# Fitting a minibinder to an arsenic resistance operon regulator

How do you grip a helical surface where greasy and charged side chains lie side by side? Covering the first kind releases water favorably, while covering the second carries a cost. That was the problem posed to an 80-residue minibinder by our target, an arsenic resistance operon regulator from Gammaproteobacteria. All structures and binding outcomes here were computed rather than measured.

The target sequence: MADLTPVMLCKCLADDTRLSAVMLLSRFGEVCVCDLVSALSLPQSTVSRHLAQLRSCGIVQDRRAGQWVHYRLSETMPDWAFAVISQLTGAAAASRGALLKRAANCC

The starting binder: SNEAEEEYQKLLEVLDKYVASIKSEKEANAFLRIALVLIFIKKKYPDDPSLKGIKELAIKYAYRVKKYADEKEFEKLINA

The two are predicted to dock like this:
């Protein structure tokens, strides 16, 4: 899809794993897939599937650095979508603090 | 334009299918939380055409997931 819409954003983020992944990327910028797997405490195949869905939505983008795949929030997202993600990341700090702390230790 | 209207109708079809697939409290609450944030973001970007009608849509689909949702999450959205 060429343009991200509120409907698509909602569909793509209404999952605990995808929301957590997006919050990690919002907080830490660019994160290697290995570190996302560690922080989310899920099988790599599960995390990779969710990241592919987020990429398909236009919410994240990947970059290969040798054998490693890194993810970040998509540079083409409109400002309102970044604002939504930022707001969700802040609101989740009280309920997802352990996740954010684990990710900080990995980095 | 005719292209913009066609694209909007396609998005509504995607949303209809997605919301119809919501069958758990976890999914319903996640939807409601994101919808609530979209309503607040509309206030920051009131003239953004991508956000046109988002509050009305959020309320419409909130009622569709109400039977699965936490009552407090539903009330937050309706009263937003």
């Amino acid at each position: 899809m060429a343009d991200l819409t509120p409907v698509m954003l909602c569909k793509c983020l209404a999952d605990d794993t995808r929301l957590s992944a997006v919050m990690l990327l919002s907080r830490f910028g660019e994160v290697c897939v290995c570190d996302l797997v560690s922080a989310l405490s899920l099988p790599q195949s599960t995390v990779s599937r969710h990241l592919a869905q987020l990429r398909s939505c236009g919410i994240v983008q990947d970059r290969r650095a040798g054998q490693w795949v890194h993810y970040r929030l998509s540079e083409t997202m409109p400002d309102w979508a970044f604002a939504v993600i930022s707001q969700l990341t802040g609101a989740a700090a009280a309920s997802r603090g352990a996740l954010l702390k684990r990710a900080a230790n990995c980095c | 334009s005719n292209e913009a209207e066609e694209e909007y109708q396609k998005l509504l079809e995607v949303l209809d299918k997605y919301v119809a697939s919501i069958k758990s409290e976890k999914e319903a609450n996640a939807f409601l939380r994101i919808a609530l944030v979209l309503i607040f973001i509309k206030k920051k970007y009131p003239d953004d055409p991508s956000l046109k009608g988002i509050k009305e849509l959020a309320i419409k689909y909130a009622y569709r997931v109400k039977k699965y949702a936490d009552e407090k999450e539903f009330e937050k959205l309706i009263n937003a």

Each mutant was made from, and compared with, the best design so far, which I'll call the baseline.

## p.Val37Ile + p.Leu38Tyr

Let's begin in binder helix 2, with Val37 and Leu38. The starting design could not be placed reliably on the target, so neither had contacts to describe. When this variant's binding was examined, the prediction was a loss relative to the baseline.

The mutant could not be placed either, leaving no structural explanation, and the starting design stayed.

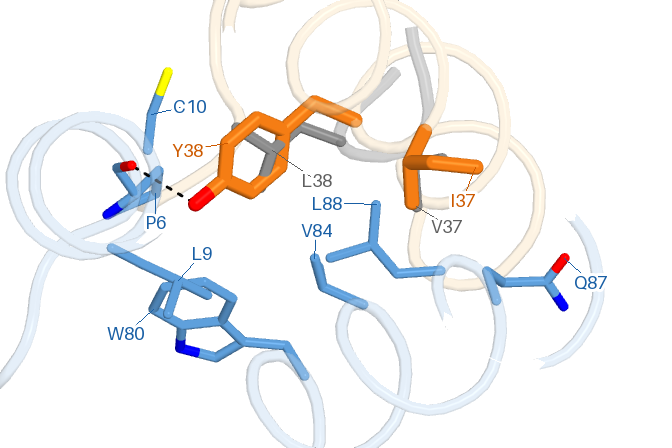
Binder mutations p.Val37Ile + p.Leu38Tyr, with old side chains in gray, new ones in orange, and target residues including Pro6, Trp80 and Val84 in blue. Each close-up shows one of several predicted models, with close polar atoms joined by dashes; some don't hold up in repeat predictions, and the text doesn't count them.

## p.Leu11Gln + p.Ala35Leu

Next came Leu11 in binder helix 1 and Ala35 in helix 2, again without assignable contacts. The model's output for the pair was greatly improved binding.

A defined complex appeared. Gln11 hydrogen-bonded to target Thr5 and lay against target Val7 and Met8, while Leu35 grazed target Cys10. An amide can make a directional bond that leucine cannot, which may have helped orient the binder, though neither mutation was tested alone. Both were carried forward.

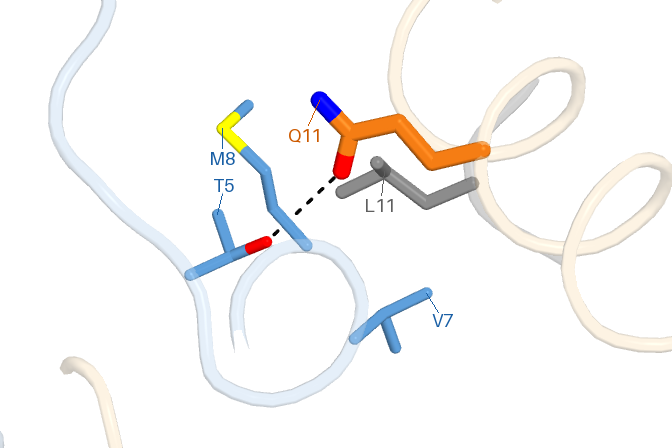
Binder mutation p.Leu11Gln beside target Thr5, Val7 and Met8, with the old binder laid onto the new pose.

## p.Tyr45Ile

Tyr45, in a binder loop, rested against target Asp79 and Trp80. The isoleucine mutant was expected to bind less avidly than the baseline.

Ile45 kept only the tryptophan contact. Its shorter, branched side chain probably could not span both target residues, and tyrosine was retained.

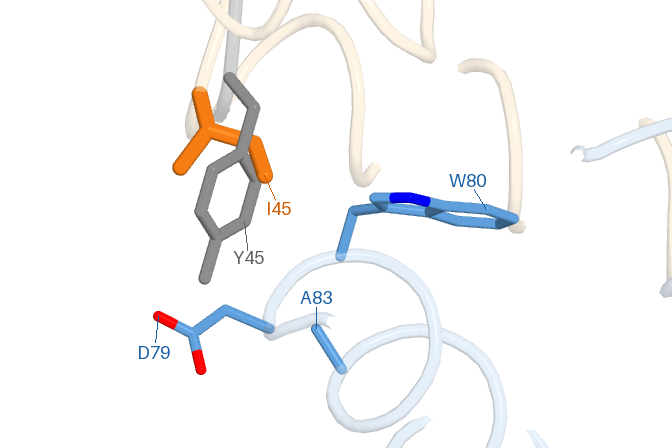
Binder mutation p.Tyr45Ile with target Asp79, Trp80 and Ala83.

## p.Leu12Phe + p.Asp48Asn

Leu12 in binder helix 1 leaned on target Val7, and the binder's loop residue Asp48 brushed target Trp80. With both mutations in place, the binder plausibly bound worse, according to the prediction.

Phe12 and Asn48 kept the same partners, so the contacts did not explain the loss. Neither was kept.

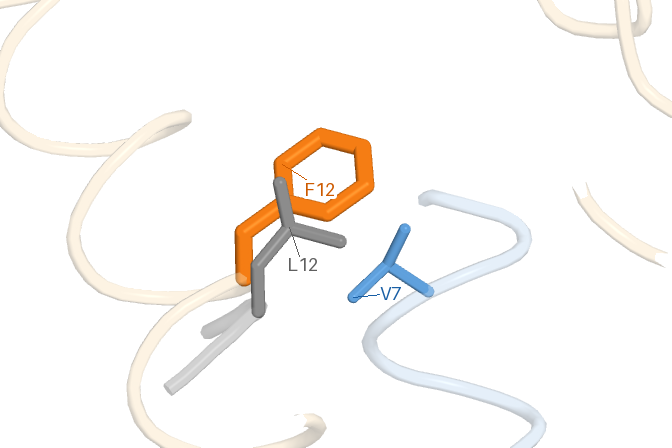
Binder mutation p.Leu12Phe next to target Val7.

## p.Leu12Tyr + p.Ile41Ala

Here binder Leu12, on target Val7, changed together with Ile41 in helix 2, which covered target Trp80, Ala83 and Val84. The computed outcome was a severely destabilized complex.

Tyr12 still met target Val7, but Ala41 only skimmed target Trp80 and Val84. Elsewhere, binder Tyr18 gained a hydrogen bond to the backbone of target Ala14, and binder Lys26 a salt bridge to target Asp16. Added bulk at position 12 or lost packing at 41 could have outweighed those gains. The baseline stood.

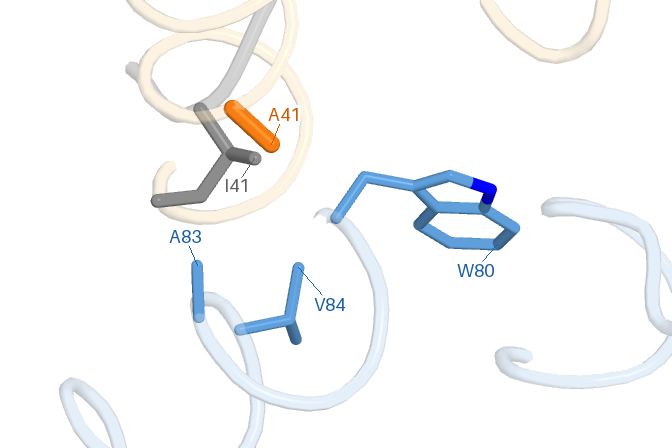
Binder mutation p.Ile41Ala facing target Trp80, Ala83 and Val84.

## p.Val14Glu + p.Ile41Ala

The same trimming of binder Ile41, over the same patch, now came with a mutation of Val14, which touched target Lys11 from helix 1. For this variant, predicted binding showed a gain over the baseline.

Glu14 kept that contact and added a salt bridge to the lysine, while Ala41 again made only glancing contact. Charge pairing was the likeliest benefit, although it was not isolated. The result also cast suspicion on Tyr12 in the previous mutant. Both mutations entered the baseline.

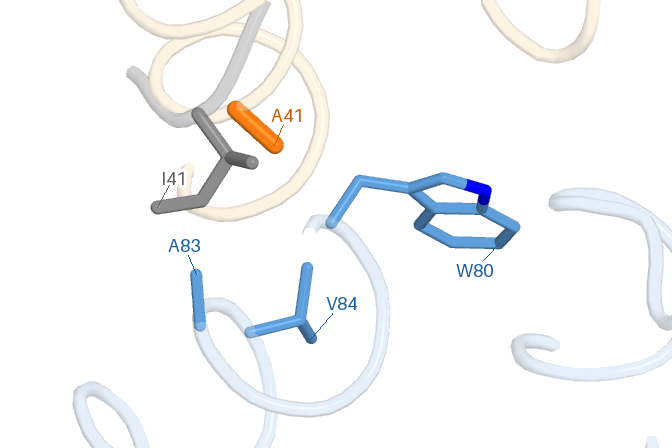
Binder mutation p.Ile41Ala alongside target Trp80, Ala83 and Val84.

## p.Tyr45Glu + p.Asp48Trp

Back in the binder loop, Tyr45 spanned target Asp79 and Trp80, and Asp48 just reached the latter. For this pair, the model returned sharply impaired binding.

Glu45 had no lasting contact, although Trp48 settled on target Asp79, Trp80 and Ala83. Binder Glu7 and Leu51 picked up target Ala2 and Pro6, respectively, while binder Ile34 lost target Leu88. Replacing a ring with a negative charge near the target's aspartate may have been costly, but the new tryptophan could also have shifted the fit. Both were dropped.

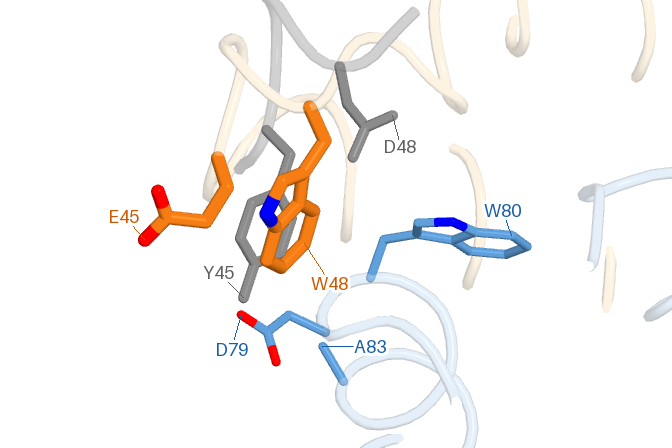
Binder mutations p.Tyr45Glu + p.Asp48Trp near target Asp79, Trp80 and Ala83.

## p.Glu7Ser + p.Leu51Met

Glu7 in binder helix 1 grazed target Met8, and Leu51 in the binder loop sat against target Trp80. This mutant was expected to bind about as avidly as the baseline.

Ser7 made no persistent contact, and Met51 stayed on the tryptophan. Binder Phe40 gained packing against target Gln87, and binder Ser50 against target Pro6. Presumably a marginal contact was cheap to lose, and one greasy side chain could stand in for another. The baseline was unchanged.

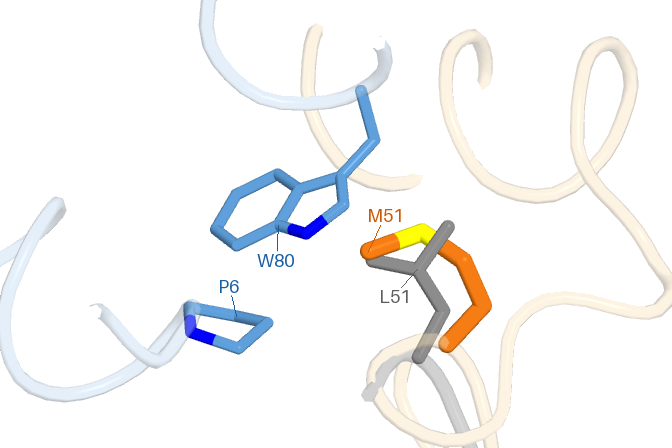
Binder mutation p.Leu51Met with target Pro6 and Trp80.

## p.Tyr18Ala

Now consider Tyr18 in binder helix 1, which lay on target Ala14. With alanine in its place, the modelled binder plausibly held the target better.

Ala18 scarcely reached target Lys11 and Ala14, yet binder Phe31 now met target Ala14, and binder Leu38 met target Val84. My reading is that removing the large ring let helix 2 seat more closely. This mutation was carried forward.

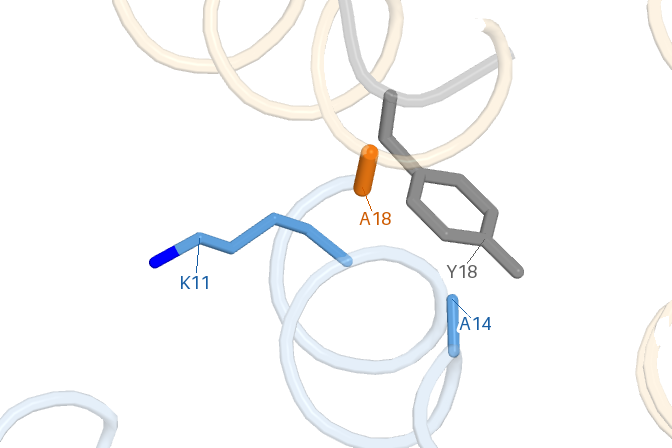
Binder mutation p.Tyr18Ala beside target Lys11 and Ala14.

## p.Leu38Tyr + p.Asp48Ile

Leu38 in binder helix 2 was now nestled among target Pro6, Trp80 and Val84, while binder Asp48 remained at the tryptophan's edge. The predicted outcome of replacing both was a strongly destabilized complex.

No reliable arrangement remained. Tyrosine may have been too large and polar for the leucine's niche, though Ile48 could have contributed. Neither went forward.

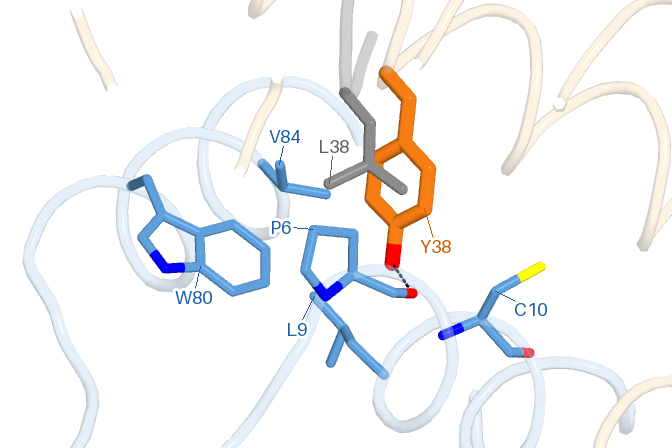
Binder mutation p.Leu38Tyr among target Pro6, Leu9, Cys10, Trp80 and Val84.

## p.Ala18Leu + p.Leu51Arg

Binder Ala18 lightly touched target Lys11 and Ala14, and binder Leu51 rested on target Trp80. Binding was computed for the double variant, and the result was a large loss relative to the baseline.

The binder's position became uncertain. Leucine may have restored crowding at position 18, or arginine may have brought charge into a greasy contact, but the pair could not separate these ideas. The baseline held.

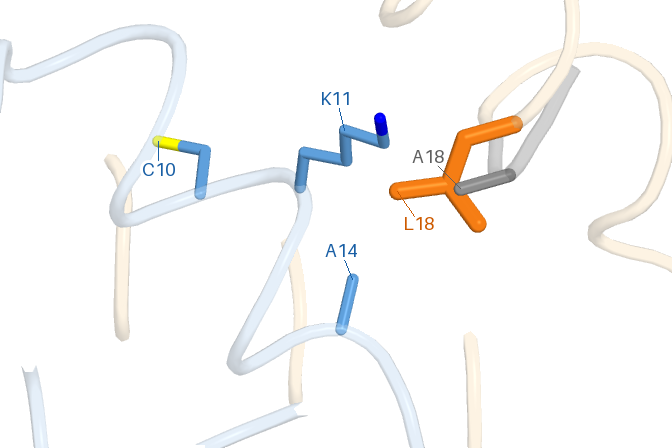
Binder mutation p.Ala18Leu near target Cys10, Lys11 and Ala14.

## p.Phe40Lys + p.Ser50Asp

Phe40 in binder helix 2 skimmed target Gln87, and Ser50 in the binder loop lay against target Trp80. The model reported essentially unaltered binding.

Lys40 found no steady partner, while Asp50 kept the tryptophan contact and added a hydrogen bond to it. Such a bond competes with water, which may explain the lack of a net gain. Neither mutation was adopted.

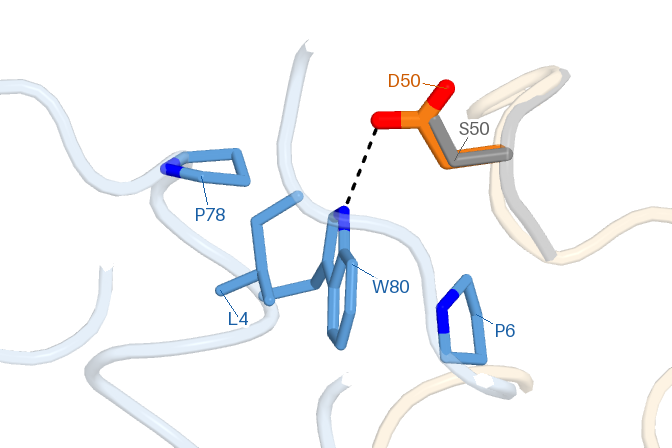
Binder mutation p.Ser50Asp with target Leu4, Pro6, Pro78 and Trp80.

## p.Arg33Leu

Arg33 in binder helix 2 made only faint contact with target Leu88. The leucine mutant was predicted to bind much as the baseline did.

Leu33 did nestle against target Leu88 and Ala91, but this patch was perhaps too peripheral to matter. Arginine stayed.

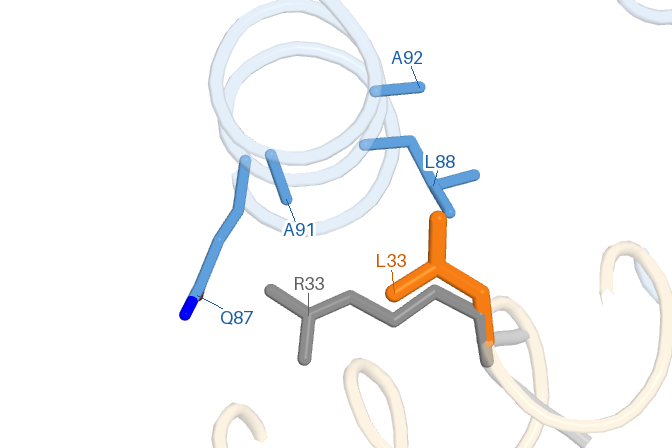
Binder mutation p.Arg33Leu facing target Gln87, Leu88, Ala91 and Ala92.

## p.Leu15Phe + p.Asp48Asn

Leu15 in binder helix 1 fitted against target Val7, Cys10 and Lys11, while binder Asp48 brushed target Trp80. With these two mutations in place, the binder was modelled as binding far worse.

Both new residues kept those partners, but three other binder residues lost packing: Gln11 on target Val7, Phe31 on target Ala14, and Leu38 on target Val84. The larger ring may have propped the surfaces apart, although Asn48, present in an earlier loss too, could not be cleared. Both were discarded.

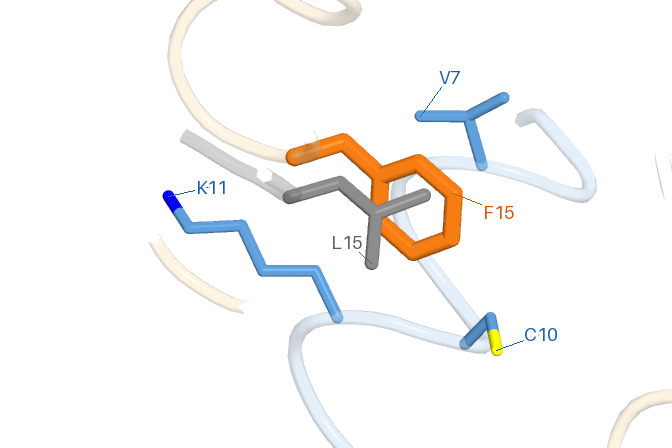
Binder mutation p.Leu15Phe against target Val7, Cys10 and Lys11.

## p.Arg33Asp + p.Tyr45Phe

Binder Arg33, at the fringe of target Leu88, changed along with binder Tyr45, on target Asp79 and Trp80. The computed outcome left the complex about as stable as before.

Asp33 remained marginal, while Phe45 kept both of tyrosine's partners and added target Ala83. The hydroxyl therefore seemed dispensable. The baseline did not move.

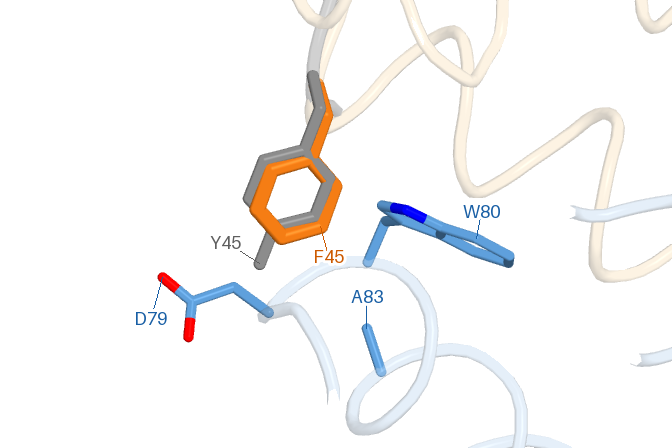
Binder mutation p.Tyr45Phe beside target Asp79, Trp80 and Ala83.

## p.Leu38Trp

This time binder Leu38, between target Pro6, Trp80 and Val84, changed alone. When binding was modelled, the result was a heavy loss relative to the baseline.

The binder no longer had a dependable placement. As with both Tyr38 mutants, the result suggested too little room for a large aromatic side chain. Leucine was retained.

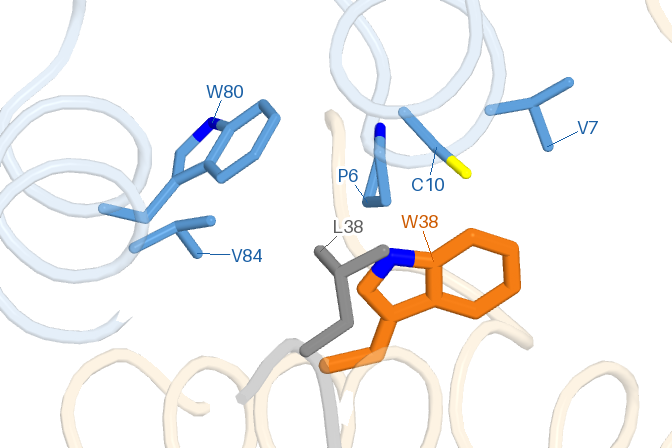
Binder mutation p.Leu38Trp among target Pro6, Val7, Cys10, Trp80 and Val84.

## p.Tyr45Met

Here methionine replaced binder Tyr45, the loop residue across target Asp79 and Trp80. The model's output was roughly unaltered binding.

Met45 reached both, as phenylalanine had and isoleucine and glutamate had not. Uncharged reach apparently mattered more than aromaticity. Tyrosine remained.

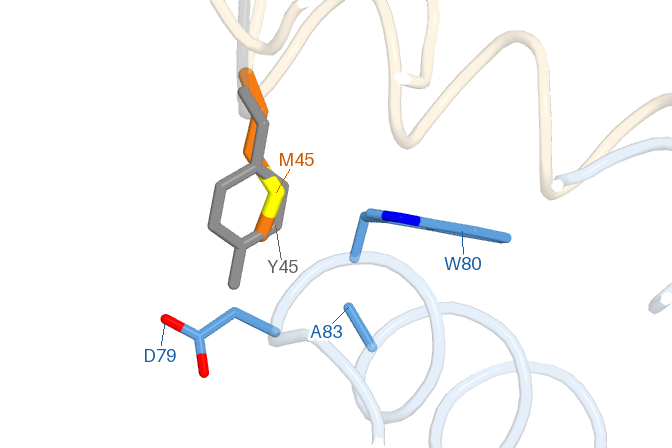
Binder mutation p.Tyr45Met with target Asp79, Trp80 and Ala83.

## What this target asked of a binder

The best design carried p.Leu11Gln + p.Val14Glu + p.Tyr18Ala + p.Ala35Leu + p.Ile41Ala. It was predicted to bind far better than the start, with a confidently modelled interface.

Its sequence: SNEAEEEYQKQLEELDKAVASIKSEKEANAFLRILLVLIFAKKKYPDDPSLKGIKELAIKYAYRVKKYADEKEFEKLINA

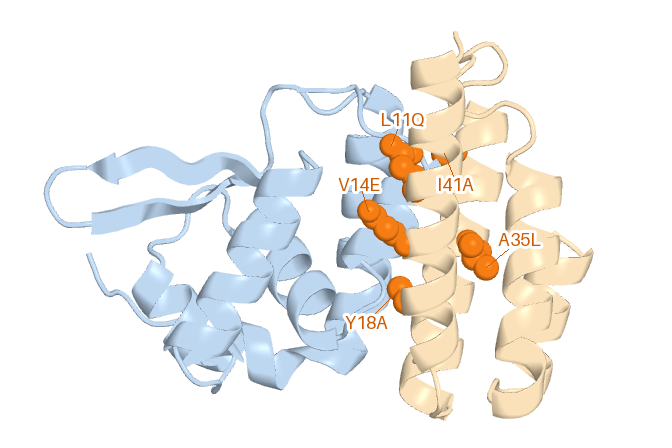
The whole final complex, with the target in pale blue, the binder in pale orange, and side chains that differ from the start as orange spheres.

So what did the predictions favor? On binder helix 1, they favored leucines at 12 and 15 against target Val7, flanked by matched polar partners: Gln11 for target Thr5 and Glu14 for target Lys11, though each arrived with a second mutation. A small residue suited position 18, apparently making room for binder Phe31 on target Ala14.

On binder helix 2, Ile34, Val37 and Leu38 formed an aliphatic ridge against a largely greasy target surface that included Pro6, Val84 and Leu88, while binder Lys26 paired with target Asp16. In the binder loop, the predictions favored tyrosine, phenylalanine or methionine at 45, and leucine or methionine at 51, all against target Trp80. Binder positions 7, 33, 40 and 50 tolerated the changes tried.

The predictions disfavored large aromatics at binder position 38 and a short, branched residue at 45. Less certainly, because the mutations came in pairs, they also disfavored rings at 12 and 15, renewed bulk at 18, charge at 45 or 51, and replacing Asp48. Overall, they favored side chains that fitted the available space over those that simply added bulk or contacts.